# Substitutions in a minibinder against formamidopyrimidine-DNA glycosylase

The target was formamidopyrimidine-DNA glycosylase from Stutzerimonas stutzeri, a repair enzyme that removes oxidized purines from DNA.

Target sequence: PELPEVETTRRGIEPHLVGQRVSRVLVRDRRLRWPIPEDLDVRLSGQRIEAVERRAKYLLIRAESGTLIVHLGMSGSLRLVDAASPAAKHEHVDILLESGQALRYTDPRRFGAMLWSDEPLAHVLLASLGPEPLGEDFDGDRLYRLSRGRSMAVKPFIMDNAVVVGVGNIYASEALFAAGIDPRRPAGSISRARYLKLGEEIRRILAMAIERGGTTLRDFVGGDGKPGYFQQELFVYGRGGEFCKSCGSTLREIRLGQRASVYCSRCQR

The site consisted largely of loops and strands. Its arginines included R31, R33, R109, R110, R255 and R259, alongside nonpolar and aromatic residues such as W34, M74, F111, L125 and Y237. The binder was an 81-residue design with three helices.

Starting binder sequence: MEEIEELTEREEDYLQDEFEFFLELAKVLKKEDDRFPEVFDYLKDYIKEYGDGGSDDPVQRNFFKFLERFLKNTKKERKER

All structures and binding effects described here were computed, not measured. Each variant was built on, and compared with, the best design so far, called the incumbent.

## 1. E11K/Y46V/F63I

Binder E11, in helix 1, had no steady target contact. Y46, in helix 2, packed against target L32, R33 and R110, and F63, in helix 3, against R33 and F111. The variant ranked far lower and could not be placed reliably on the target. Shrinking both aromatic side chains may have removed support beneath the arginines, but no single substitution could be blamed.

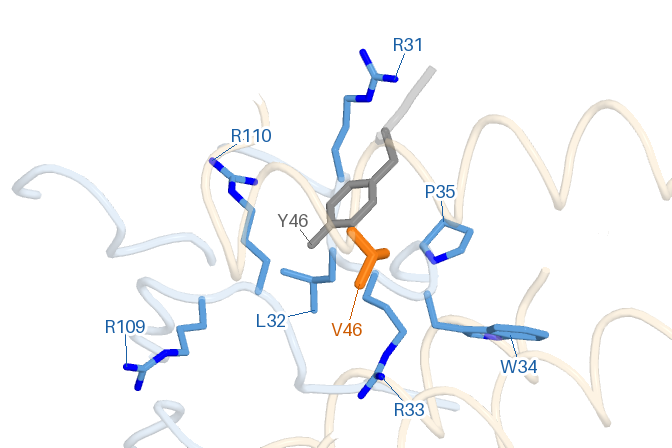
Y46V near target R31–P35, R109 and R110, with the variant laid onto the earlier pose (old side chain gray, new one orange, target residues blue). In every panel, a dashed line is a polar contact in that particular model; the discussion ignores those that don't recur across predictions.

## 2. K27M

Binder K27, in helix 1, only grazed target V124. Methionine there was expected to hurt. M27 found no lasting contact, although binder F21 reached target L125 and binder Y50 reached R31. These changes did not explain the decline.

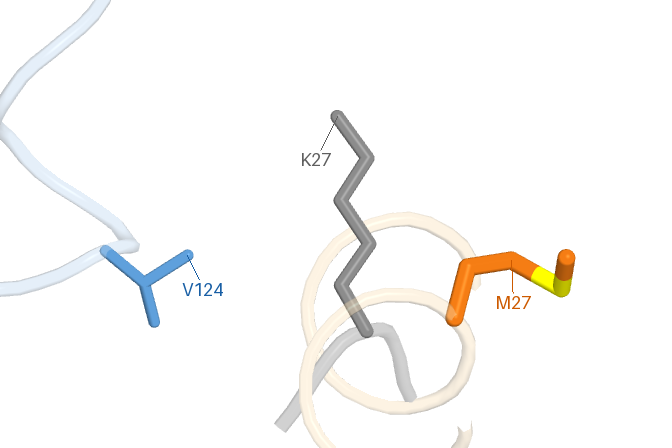
K27M beside target V124.

## 3. D13A

Binder D13, in helix 1, packed against and hydrogen-bonded to target N169 and Y237, and held R259 through a salt bridge and a backbone hydrogen bond. The alanine variant was predicted to bind far worse, with no dependable pose. A methyl group can replace none of the carboxylate's polar interactions, which suggested that D13 was an anchor.

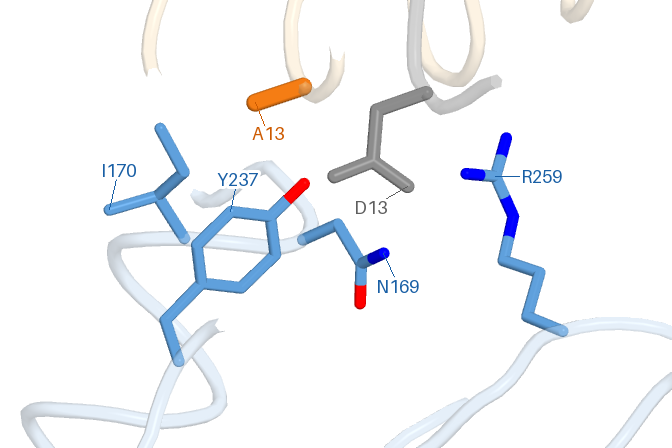
D13A with target N169, I170, Y237 and R259.

## 4. L23M

Binder L23, in helix 1, had no regular partner on the target. Its replacement left the ranking about the same, and the incumbent stayed. M23 also remained out of contact, while binder R10 picked up packing against target Y229. Exchanging similar nonpolar residues away from the interface apparently mattered little.

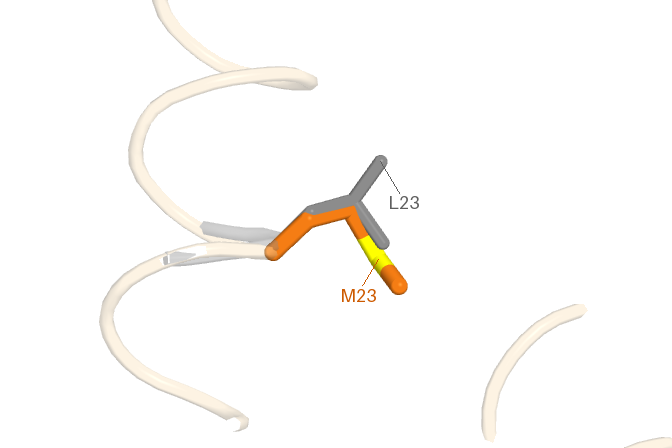
L23M, with no target residue close enough to draw.

## 5. Y42K

Binder Y42, in helix 2, lay against target R31 and P35 and hydrogen-bonded to the L32 backbone. With lysine, the design was much less likely to bind, by the model, and its position became uncertain. The substitution removed a flat packing surface and brought positive charge toward an arginine-rich loop; either could have contributed.

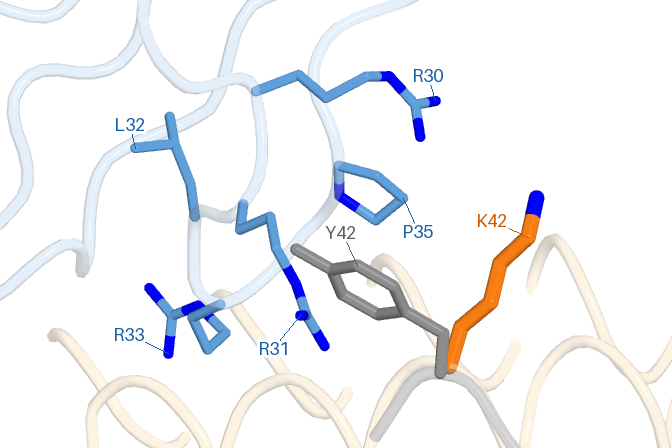
Y42K laid onto the earlier pose, near target R30–R33 and P35.

## 6. Y14K

Binder Y14, in helix 1, packed against target M74. The lysine variant ranked higher and became the incumbent. K14 kept the M74 contact and formed a salt bridge with target E2. Elsewhere, binder V59 gained packing against R109, while binder E9 lost its contacts with Y237, G238 and A260. Because E2 lay close to binder D17, the added positive charge may have eased repulsion between the acids.

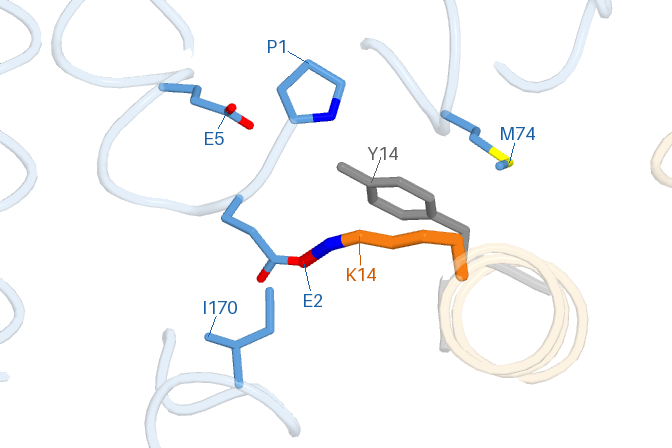
Y14K with target P1, E2, E5, M74 and I170.

## 7. F63N

Binder F63, in helix 3, rested on target R33 and F111. Asparagine was expected to hurt badly, and the complex had no trustworthy pose. This version of the interface may have depended on packing that a small polar amide could not supply. Y14K remained the incumbent.

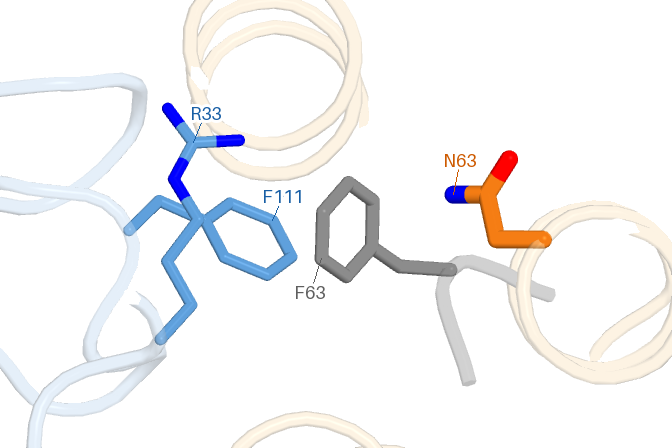
F63N laid onto the earlier pose, beside target R33 and F111.

## 8. V39Y

Binder V39, in helix 2, touched target W34. The tyrosine variant was predicted to bind better and was carried forward. Y39 packed against both W34 and P35 and hydrogen-bonded to the R33 backbone. Binder V28 gained packing against V124 and L125, though binder E18 lost its bonds to R33 and binder F22 its W34 contact. The longer side chain probably suited this loop by covering nonpolar surface while reaching a backbone partner with its hydroxyl.

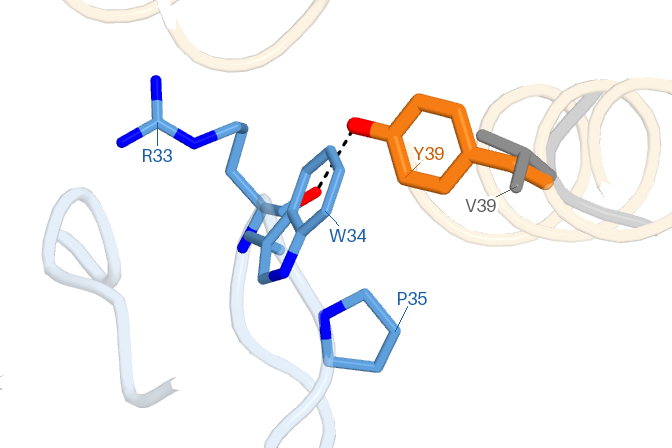
V39Y against target R33, W34 and P35.

## 9. L15Y

Binder L15, in helix 1, made no consistent contact with the target. The variant ranked far lower, and no convincing pose emerged. Lost contacts could not explain this. The bulkier ring may have crowded the binder's own packing or the nearby target surface.

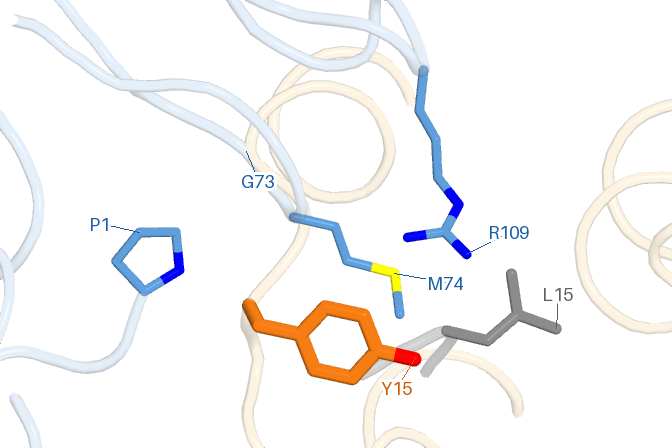
L15Y laid onto the earlier pose, near target P1, G73, M74 and R109.

## 10. E9Q/F19Q/Y46F

In helix 1 of the incumbent, E9 was again packed against target Y237 and A260, while F19 had no steady contact. Y46, in helix 2, packed against L32 and R33. Together the substitutions were expected to help, and this variant became the incumbent.

Q9 kept its packing and added hydrogen bonds to the G238 and A260 backbones, plausibly because an amide can donate as well as accept them. Q19 stayed off the target, and F46 extended its packing to R31 and R110. Binder Q16 gained hydrogen bonds to Q258 and R259, and binder E18 recovered its R33 salt bridge, while a few contacts faded, including the backbone bond from binder D13 to R259. The credit could not be divided among the substitutions.

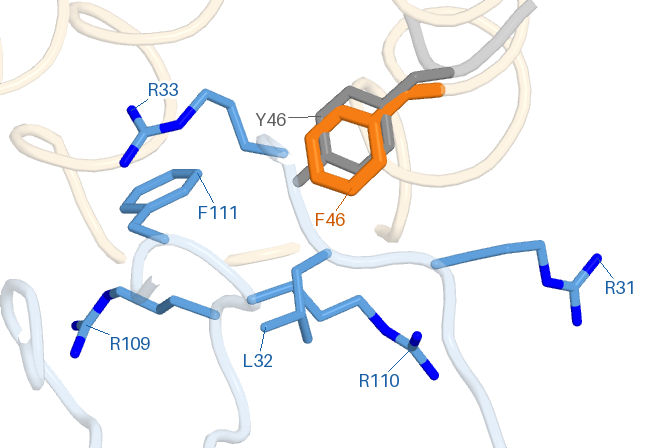
Y46F with target R31, L32, R33, R109, R110 and F111.

## 11. G53D

Binder G53, in the loop between helices 2 and 3, had no stable target contact. Aspartate made little predicted difference and was not kept. D53 found no partner either, which probably left its charge with little effect. Binder R10 gained a hydrogen bond to target Y229, and binder Q60 lost one to R109.

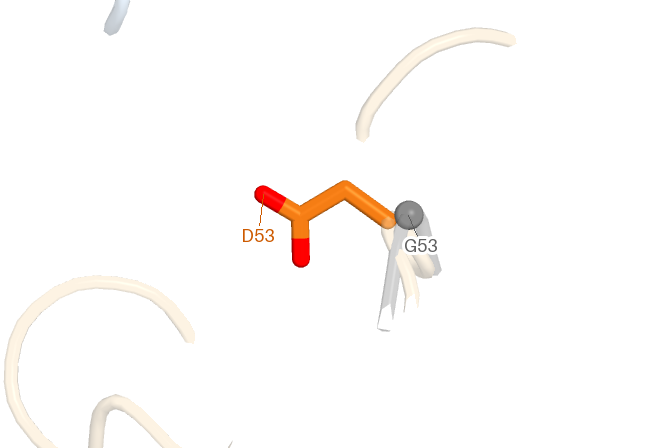
G53D, with no target residue near enough to show.

## 12. E49D

Binder E49, in helix 2, formed a salt bridge with target R31. The aspartate variant was less likely to bind, by the model. D49 only brushed R31, and binder F46 also lost its packing against that arginine. The charge was unchanged, so the likely problem was reach: aspartate is one methylene shorter.

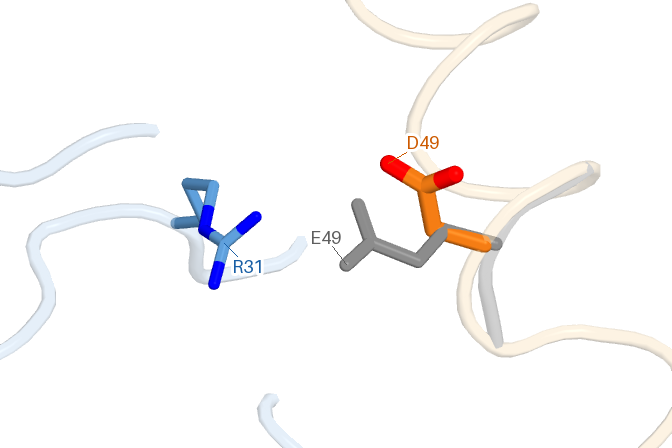
E49D beside target R31.

## 13. Y50V/G53D/Q60M

Binder Y50, in helix 2, packed against and hydrogen-bonded to target R110, and loop residue G53 had no steady partner. Q60, in helix 3, hydrogen-bonded to R109 and packed against R109 and F111. This combination ranked lower. V50 and M60 retained the packing but not the hydrogen bonds, while D53 formed a salt bridge with target K89. As G53D alone had been about neutral, the lost hydrogen bonds were plausible causes, though this variant could not separate them.

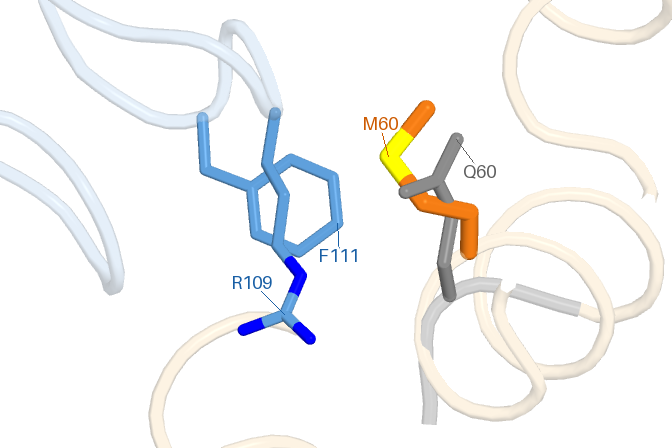
Q60M with target R109 and F111.

## 14. Q9F/K14F/V28Y

All three positions lay in binder helix 1. Q9 packed against target Y237 and A260 and hydrogen-bonded to the G238 and A260 backbones. K14 by now only grazed M74, and V28 packed against W34, V124 and L125. The variant was predicted to bind far worse and lacked a credible pose. Lost hydrogen bonding, lost charge or crowding by the rings could each have been responsible.

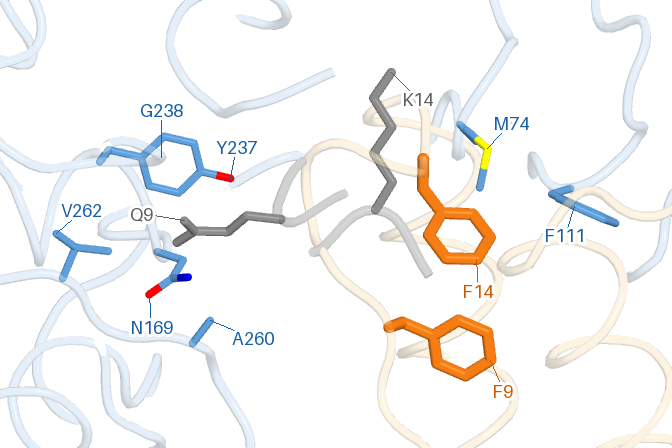
Q9F and K14F laid onto the earlier pose, with target M74, F111, N169, Y237, G238, A260 and V262.

## 15. F63N

In this incumbent, binder F63 packed against target F111 but no longer against R33. Asparagine left the ranking essentially unchanged and was not adopted. N63 still touched F111, and binder L67 gained packing against R33. The contrast with variant 7 suggested that the ring's importance depended on its surroundings: with Y39 and F46 now on the R33 loop, it may have become dispensable.

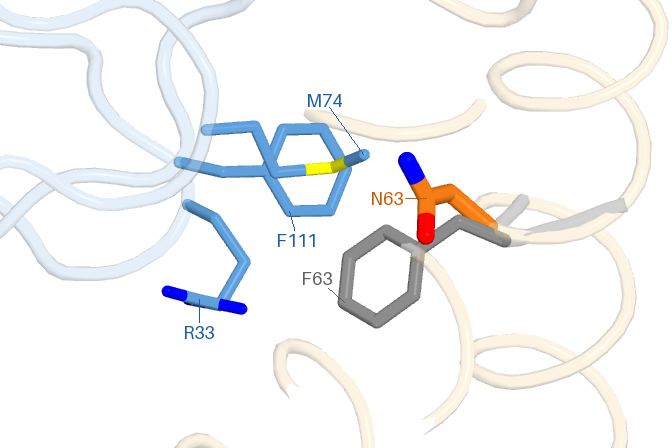
F63N with target R33, M74 and F111.

## 16. Y50V

Binder Y50, in helix 2, met target R110 through packing and a hydrogen bond. On its own, valine was expected to hurt. V50 kept the packing but lost the bond. Among other shifts, binder F21 and L25 lost contact with A113, and binder F22 with R33. Tyrosine's reach and hydroxyl therefore seemed useful, and their loss could also account for the decline in variant 13.

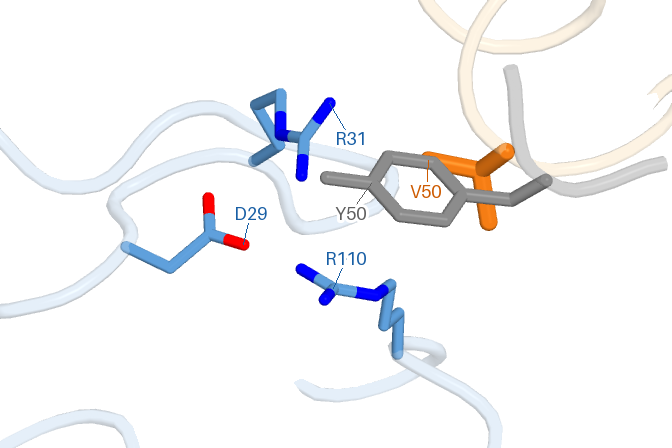
Y50V with target D29, R31 and R110.

## The resulting design

The best design was variant 10, carrying E9Q/Y14K/F19Q/V39Y/Y46F. It ranked far higher than the starting design, and its interface was predicted with confidence.

Final binder sequence: MEEIEELTQREEDKLQDEQEFFLELAKVLKKEDDRFPEYFDYLKDFIKEYGDGGSDDPVQRNFFKFLERFLKNTKKERKER

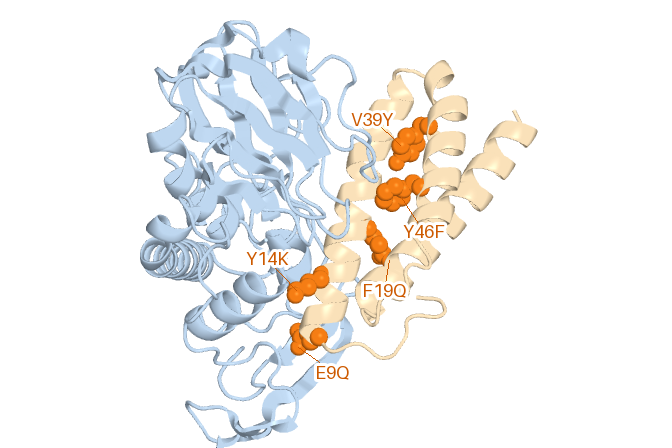
The whole final complex, with the target pale blue, the binder pale orange and side chains differing from the start as orange spheres.

## What the target wants from a binder

Along binder helix 1, the predictions favored a polar face followed by a nonpolar one. D13, bonded to target N169, Y237 and R259, was the clearest anchor, and Q9 met the backbone nearby. Binder E12, D17, E18 and E20 paired with basic target residues, while F21, L25, V28 and L29 covered the surface around Y58, W34, A113 and L125. These supporting residues were not tested individually. Lysine was preferred to tyrosine at binder position 14, although its E2 salt bridge did not persist.

On helix 2, the predictions favored aromatic residues against the target's R31–P35 loop and R110: tyrosine at 39, 42 and 50, where it could also hydrogen-bond, and a ring at 46. Position 49 did better with an acid long enough to reach R31. Helix 3 covered M74, R109 and F111, but the need for a ring at binder position 63 depended on the rest of the design.

The predictions argued against removing the D13 carboxylate, putting lysine at 42, shortening 49 or 50, and adding several rings to helix 1 at once. Positions with little target contact were not automatically free: L23M and G53D were tolerated, but K27M and especially L15Y were expected to weaken binding.